Engineer: How does a nanobody grip a site where oily and aromatic side chains lie among charged ones? Covering a greasy patch can pay, but taking water from a charge without giving it a partner is costly. The target is excinuclease ABC subunit C from Sphingomonadaceae, possibly just one domain of it.

Target sequence: MKRAYLYIMTNKPFGTLYIGMTNTLPARIFQHKNGTGSDFCRKNGLDRLVYIEEYSSPHEAIRREKAMKAWKRRWKTDLIIKANPGWRDLWDDLNA

Starting nanobody: EVQLVESGGGLVQAGGSLRLSCVASGIRLRFGVLAWYRQPPGNERDWVATIFLRTINYADSVKGRFTVSRDNAKNTLYLQMNSLEPEDTATYYCWDEIRQIWGQGTLVTVSS

A model of the two together, with the target as the first chain:
Amino acid sequence: MKRAYLYIMTNKPFGTLYIGMTNTLPARIFQHKNGTGSDFCRKNGLDRLVYIEEYSSPHEAIRREKAMKAWKRRWKTDLIIKANPGWRDLWDDLNA
Amino acid sequence: EVQLVESGGGLVQAGGSLRLSCVASGIRLRFGVLAWYRQPPGNERDWVATIFLRTINYADSVKGRFTVSRDNAKNTLYLQMNSLEPEDTATYYCWDEIRQIWGQGTLVTVSS
């Protein structure tokens, strides 16, 4: 069964946010951390994974990604704070 | 269809312990933003704790006494409640933040 993931990268708490989606979450986050992901993440130093959502289909993840990209910044930061108030890098949680 | 079903509530004496369960169907809990809330009789629902991956946060009133955990293989969220006080008497609900879904609740009564 194919899963899709929406995720948010940042450089620091309350920093610049990048919203993405992928079906290969560890591989994609690794690319962002190594500068081979998006140009935006590379240019802005967005190497901290701070939020994840899992969906059972790519269509659901795409719909969520489009909606969240249209949100006010405060709505995005409020969601992150609710789930991850310390803005911890969740990378190790994926690899554990 | 997503469902959350709590269980494990009951009557317990002050100082006692109780473990609540929340079994999920229709979603996998591993990446969920999941919470426990409680509603004391005649009052509003109060936040108790939130778990997201290995990040867990507690309300000050329960910190040190309550522990949240998750069993991904059983798709179950737990709330271990220790050193219970009469003020912990409430209906306890699990909550999925992403999907905005409540469970049915399980009643906990703490007697002196």

Analyst: The structures and binding outcomes here are all in silico predictions from a model's appraisal of the interface, not measurements. Numbering runs sequentially along each chain, without an antibody scheme, and every change is in the binder.

Engineer: What do E97I and R99E, both in CDR3, do to the starting design?

Analyst: They bring a large predicted loss. Binder Glu97 forms a salt bridge with target Lys82, which isoleucine only grazes. Glu99 makes no lasting contact, and binder Ile98 leaves target Glu53. The lost bridge could matter, as could placing an acid near target Glu54.

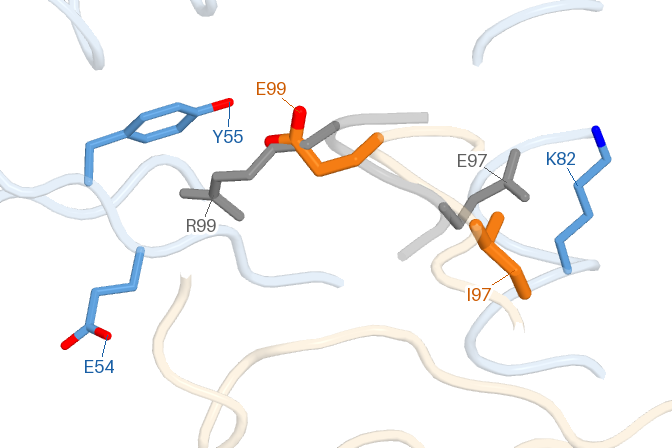
E97I and R99E near target Glu54, Tyr55 and Lys82, with old side chains gray, new ones orange and target residues blue. The close-ups each come from a single predicted structure, whose polar contacts are dashed; the text follows the consensus of the predictions, so the two can differ.

Engineer: And T50A with R54L, in CDR2?

Analyst: The predicted effect is strongly negative. Binder Ala50 loses threonine's faint touch on target Lys82. Leu54 still rests against target Asp93, but Arg54's backbone hydrogen bond to it disappears. An oily group is probably a poor neighbour for that carboxylate.

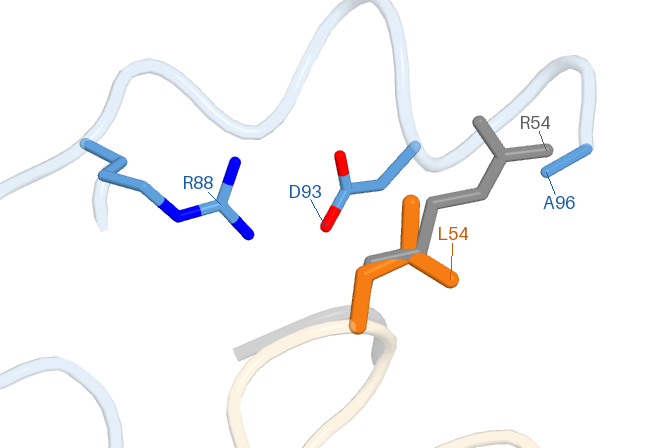
R54L beside target Arg88, Asp93 and Ala96.

Engineer: What about L53N and N57M in the same loop?

Analyst: This variant ranks far lower. Binder Leu53 normally lies against target Leu90 and Asp93, and Asn57 against target Pro85. The variant cannot be placed reliably, so it is only an inference that a polar amide at 53 spoils hydrophobic packing.

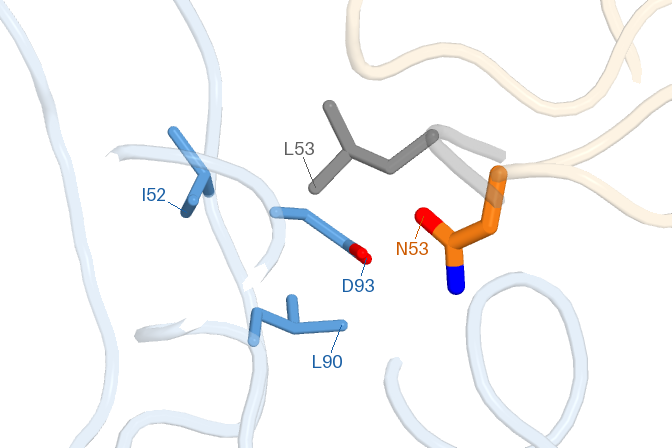
L53N with target Ile52, Leu90 and Asp93.

Engineer: Suppose F31K in CDR1 comes with R99Q.

Analyst: That is predicted to weaken binding. Binder Phe31 covers target Tyr5, Ile52, Glu54 and Leu94. Lysine trades this for a salt bridge to target Glu54, close to the like charge of target Arg3. The binder shifts, its Arg28 loses its own bridge to that glutamate, and Gln99 finds no partner. An ion pair seems poor compensation for the ring.

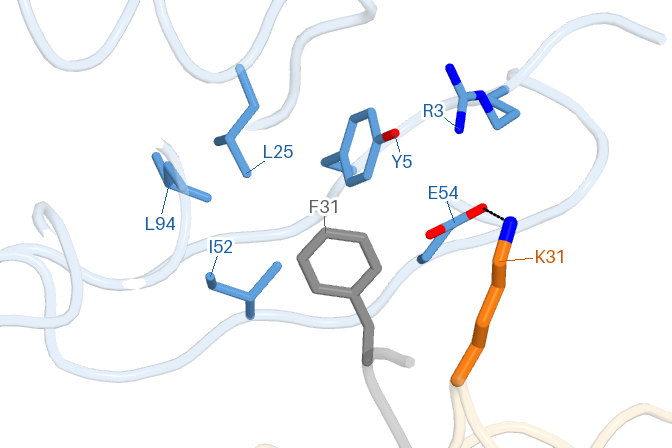
F31K among target Arg3, Tyr5, Ile52, Glu54 and Leu94.

Engineer: How do F52N and N57Q fare?

Analyst: They rank lower. Binder Phe52, in CDR2, nestles among target Tyr51, Ile52, Ala83 and Leu90. Asparagine instead hydrogen-bonds to the backbone of target Lys82, and Gln57 leaves target Pro85. The binder moves and gains backbone hydrogen bonds through CDR1, but these apparently cannot replace the lost nonpolar contact.

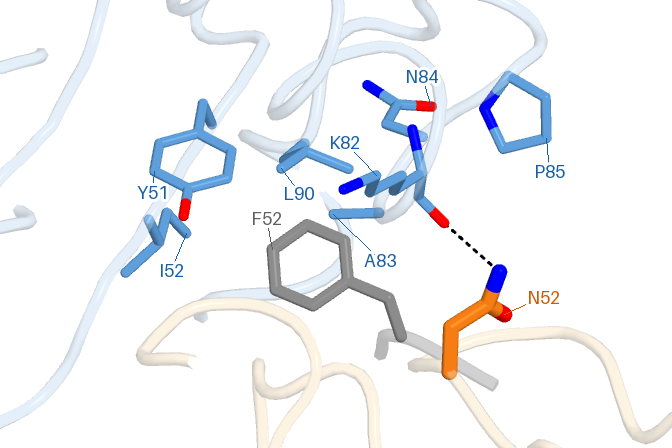
F52N with target Tyr51, Ile52, Lys82, Ala83 and Leu90.

Engineer: What happens with F31I and T55L?

Analyst: The pair is predicted to be very damaging. Binder Ile31 keeps much of the ring's contact, but touches target Glu53 in place of Leu94. In CDR2, Leu55 leans on target Asn84, giving up threonine's hydrogen bond to target Arg88. Binder Arg54 also loses its backbone bond to target Asp93. Either change could be responsible.

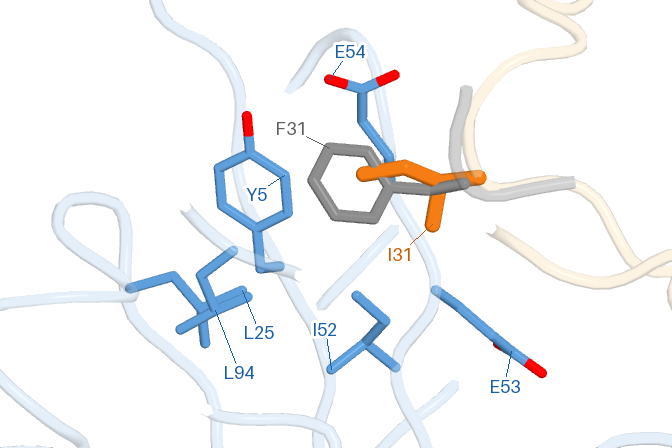
F31I near target Tyr5, Ile52, Glu53, Glu54 and Leu94.

Engineer: And isoleucine twice over, F52I and L53I?

Analyst: A large loss is predicted, with no dependable binding arrangement. The original binder pair fits around target Leu90. Isoleucine is also hydrophobic, but it branches next to the backbone and lacks a flat ring, so shape probably matters here as well as greasiness.

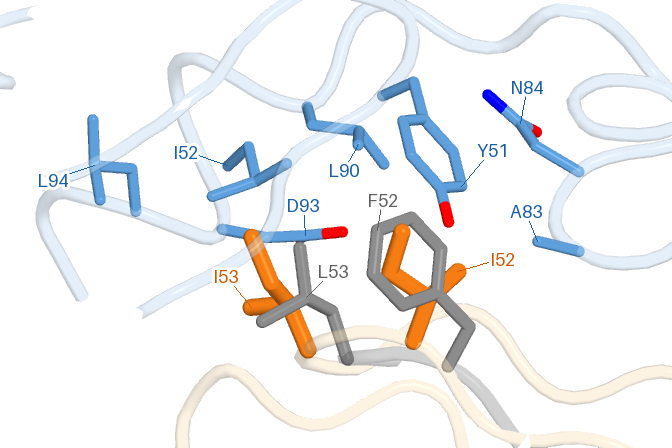
F52I and L53I with target Tyr51, Ile52, Ala83, Leu90 and Asp93.

Engineer: What do N57D and R99V give?

Analyst: They rank much lower. Binder Asp57 sits against target Pro85 just as asparagine does, while Val99 drops arginine's light contact with target Glu54 and Tyr55. Those contacts hardly explain so large a fall, though both changes make the binder more negative against a site with several acids.

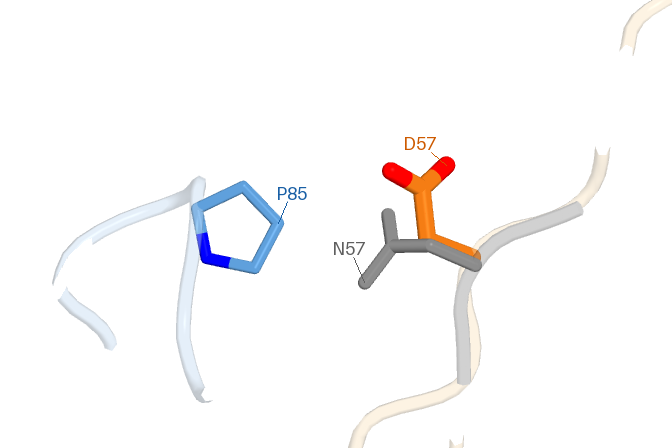
N57D beside target Pro85.

Engineer: How about F52N together with L53P?

Analyst: This is predicted to weaken binding greatly. Binder Asn52 again bonds to the backbone of target Lys82, and Pro53 meets target Ala83 instead of Leu90 and Asp93. The binder slides, breaking its Arg28 salt bridge and Arg54 backbone bond. Uncovering target Leu90 is a plausible cause.

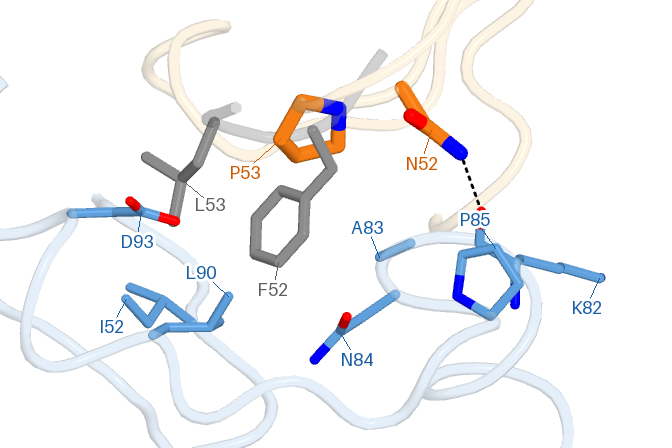
F52N and L53P with target Lys82, Ala83, Leu90 and Asp93.

Engineer: What of V33I in CDR1, with E97Q?

Analyst: The predicted effect is negative. Binder Ile33 adds target Tyr51 to valine's contact with Ala83, but neutral Gln97 gives up the salt bridge and only brushes target Leu79 and Lys82. The extra packing may not cover that cost.

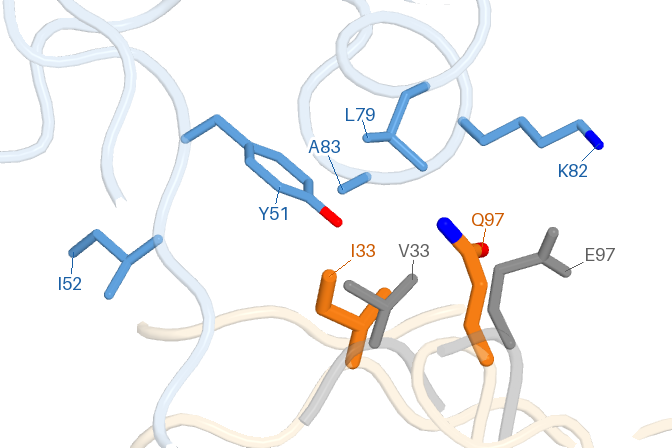
V33I and E97Q near target Tyr51, Leu79, Lys82 and Ala83.

Engineer: And E97I paired with I98P in CDR3?

Analyst: That is a predicted gain, and it becomes the best design so far. Binder Ile97 only skims target Leu79 and Lys82, so the salt bridge is evidently dispensable in this setting. Pro98 keeps the contact with target Glu53, Val33 reaches target Tyr51, and Arg99 now hydrogen-bonds to the backbone of target Glu54. Proline restricts the backbone and may hold the loop in a useful shape, though neither change appears alone.

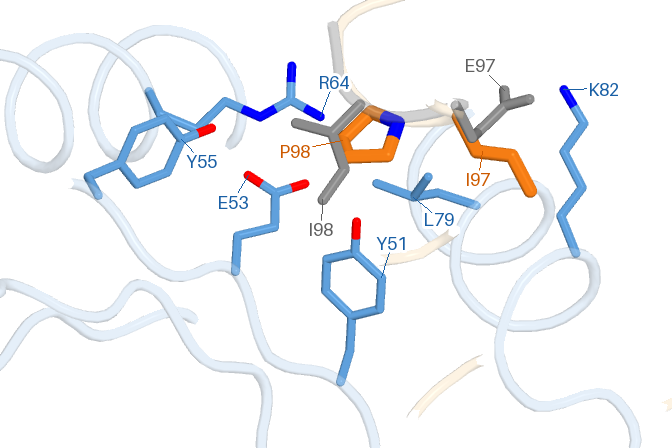
I98P and E97I with target Tyr51, Glu53, Tyr55, Leu79 and Lys82.

Engineer: With those carried forward, what do R28E and R99S do?

Analyst: The variant ranks far below the best design so far. Binder Arg28, in CDR1, bridges to target Glu54 despite lying against target Arg3, whereas glutamate hardly reaches either. Ser99 loses the backbone bond and the contact with target Tyr55. Both arginines serving target Glu54 are gone, which likely explains the drop.

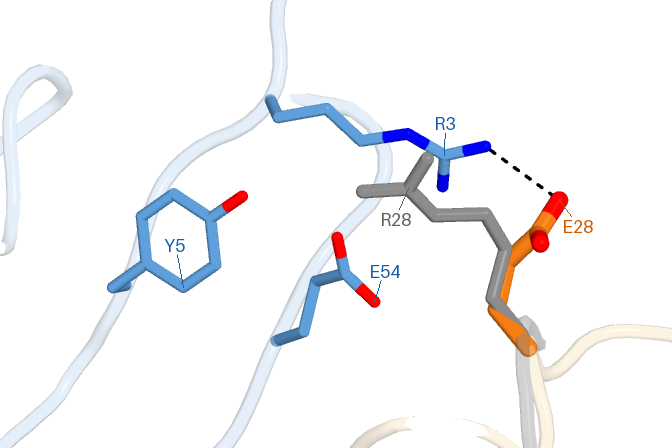
R28E beside target Arg3, Tyr5 and Glu54.

Engineer: What about R30I in CDR1 and P98L?

Analyst: They are predicted to be severely damaging, and the binder's placement becomes uncertain. Binder Arg30 only grazes target Asp93 and Leu94, while Pro98 rests on target Glu53. Losing proline's rigidity or arginine's charge might matter, but there are no trustworthy new contacts to judge by.

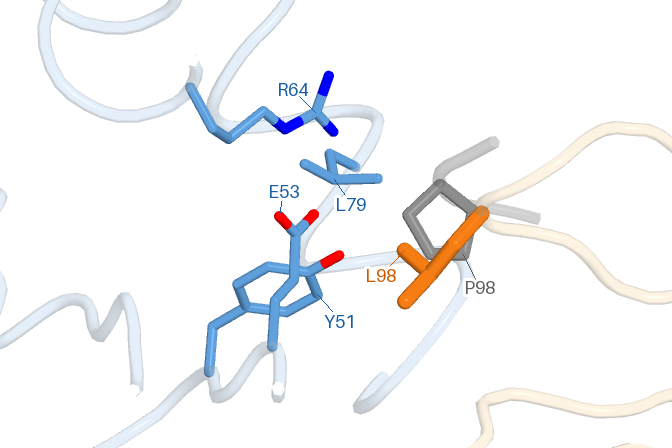
P98L with target Tyr51, Glu53, Arg64 and Leu79.

Engineer: How does G32A in CDR1 fare with T55I?

Analyst: The pair is predicted to be advantageous, making this the best design so far. Binder Ile55 exchanges threonine's hydrogen bond to target Arg88 for packing against both Asn84 and Arg88, whose long stem offers nonpolar surface. Isoleucine retains threonine's branching, unlike the earlier leucine, which packs against only the asparagine. Binder Ala32, like glycine, makes no lasting contact but might steady its loop, so the credit stays unassigned.

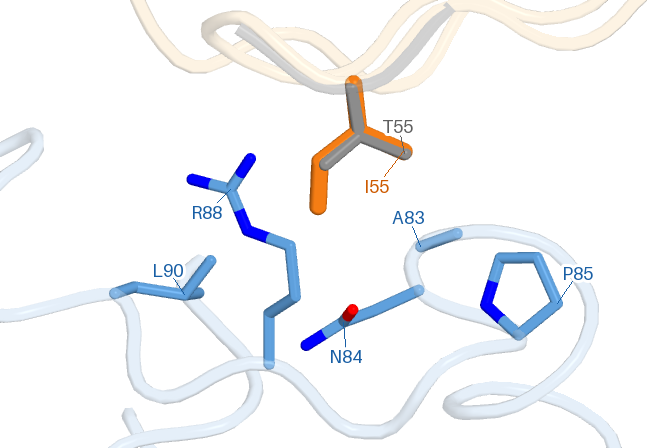
T55I among target Ala83, Asn84, Pro85, Arg88 and Leu90.

Engineer: Keeping those too, what follows from I97L and P98T?

Analyst: A predicted loss. Binder Leu97 packs more fully on target Leu79 and Lys82, and Thr98 adds hydrogen bonds to target Tyr51 and Glu53. These richer contacts do not explain the result. One possibility is that the loop loses the shape proline gives it.

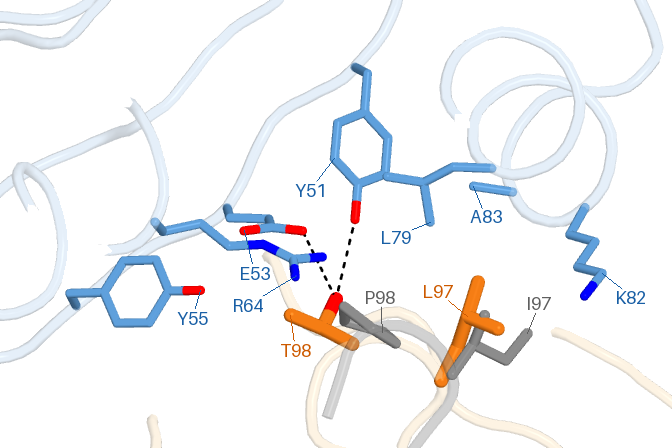
P98T and I97L near target Tyr51, Glu53, Leu79 and Lys82.

Engineer: And F52Y with N57D?

Analyst: This variant ranks lower. Binder Tyr52 hydrogen-bonds to the backbone of target Ile52 and stays on Ala83 and Leu90, but loses phenylalanine's packing against target Tyr51 and Ile52. Asp57, like asparagine, scarcely meets target Pro85. The hydroxyl may displace the ring, although the added charge could also contribute.

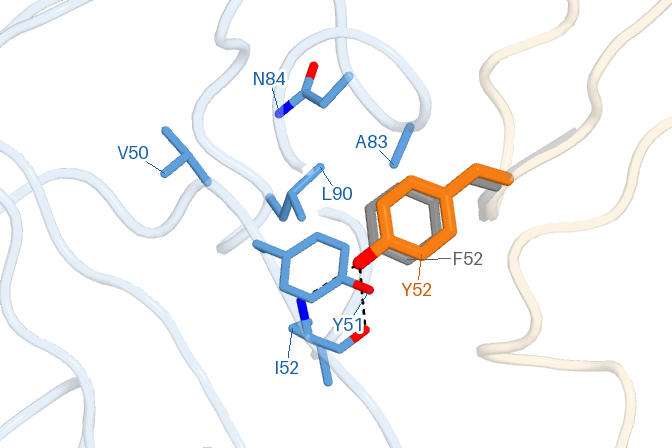
F52Y with target Tyr51, Ile52, Ala83 and Leu90.

Engineer: What do two added rings, V33F and R99Y, do?

Analyst: They are predicted to weaken binding. Binder Phe33 extends valine's reach to target Leu79 and Lys82. Tyr99 swaps the bond to the backbone of target Glu54 for one to Glu60, and lies against target Tyr55. Meanwhile binder Phe31 leaves target Tyr5 and Ile52, and Ile55 leaves target Arg88. The bulk seems to buy new contacts at the expense of established ones.

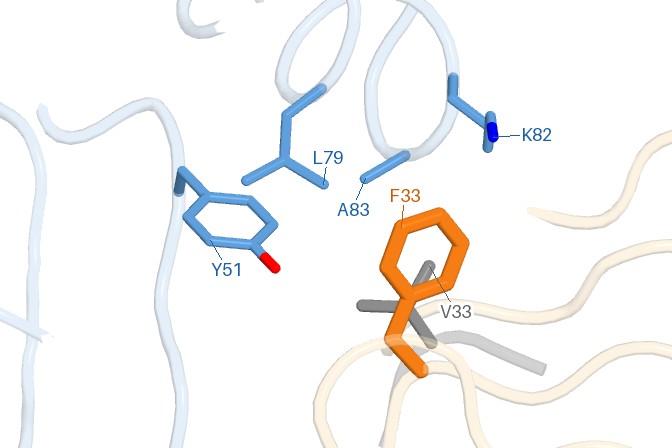
V33F with target Tyr51, Leu79, Lys82 and Ala83.

Engineer: How about R28N and R99E?

Analyst: The predicted effect is negative. Binder Asn28 avoids the like-charge encounter with target Arg3, but offers target Glu54 only a hydrogen bond in place of a salt bridge. Glu99 loses the backbone bond and just brushes target Tyr55. This acidic stretch appears to prefer positive partners.

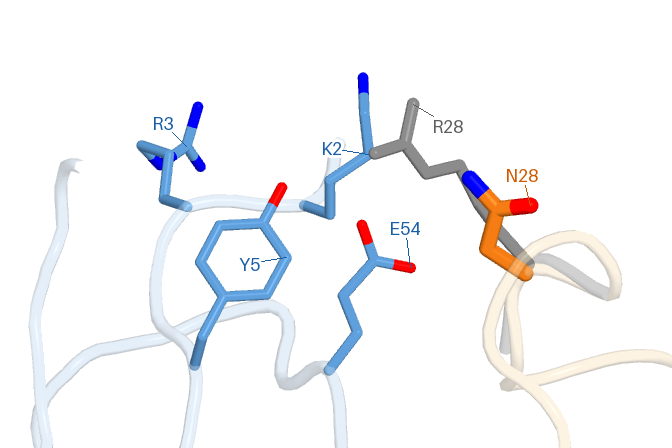
R28N beside target Lys2, Arg3, Tyr5 and Glu54.

Engineer: Which design comes out best overall?

Analyst: The one carrying G32A, T55I, E97I and I98P. It ranks far higher than the start, and its interface is predicted with confidence.

Final sequence: EVQLVESGGGLVQAGGSLRLSCVASGIRLRFAVLAWYRQPPGNERDWVATIFLRIINYADSVKGRFTVSRDNAKNTLYLQMNSLEPEDTATYYCWDIPRQIWGQGTLVTVSS

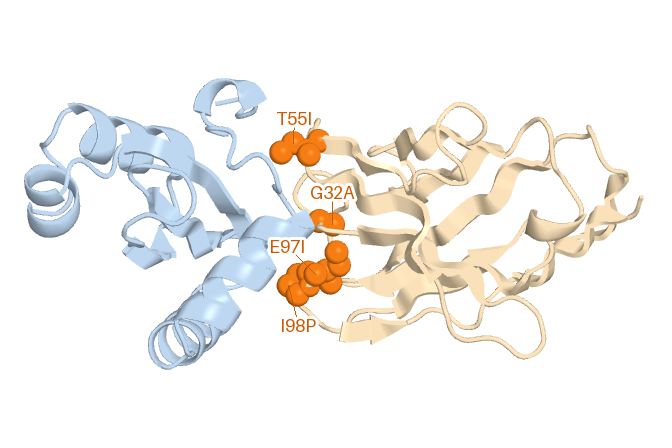
The whole final complex, with the target pale blue, the binder pale orange and the side chains that differ from the start as orange spheres.

Engineer: So what does this target want from a binder?

Analyst: The predictions favor a well-fitted hydrophobic centre. Binder Phe31 covers target Tyr5, Ile52 and Leu94, and binder Phe52 sits among target Tyr51, Ile52, Ala83 and Leu90. A compact Val33 meets target Tyr51 and Ala83, Leu53 lies on target Leu90, and Ile55 rests on target Asn84 and Arg88.

Around that centre they favor arginines facing acidic residues. Binder Arg28 forms a salt bridge with target Glu54, Arg99 bonds to that residue's backbone, and in the final design binder Arg54 pairs with target Asp93. In CDR3 they favor Pro98 against target Glu53, accompanied by Ile97.

They disfavor polar or differently shaped replacements at binder positions 31, 52 and 53, extra bulk at 33, and removal of those arginines. Because the changes come in pairs, each preference is an inference, but added hydrogen bonds or contacts repeatedly fail to make up for disturbing the existing fit.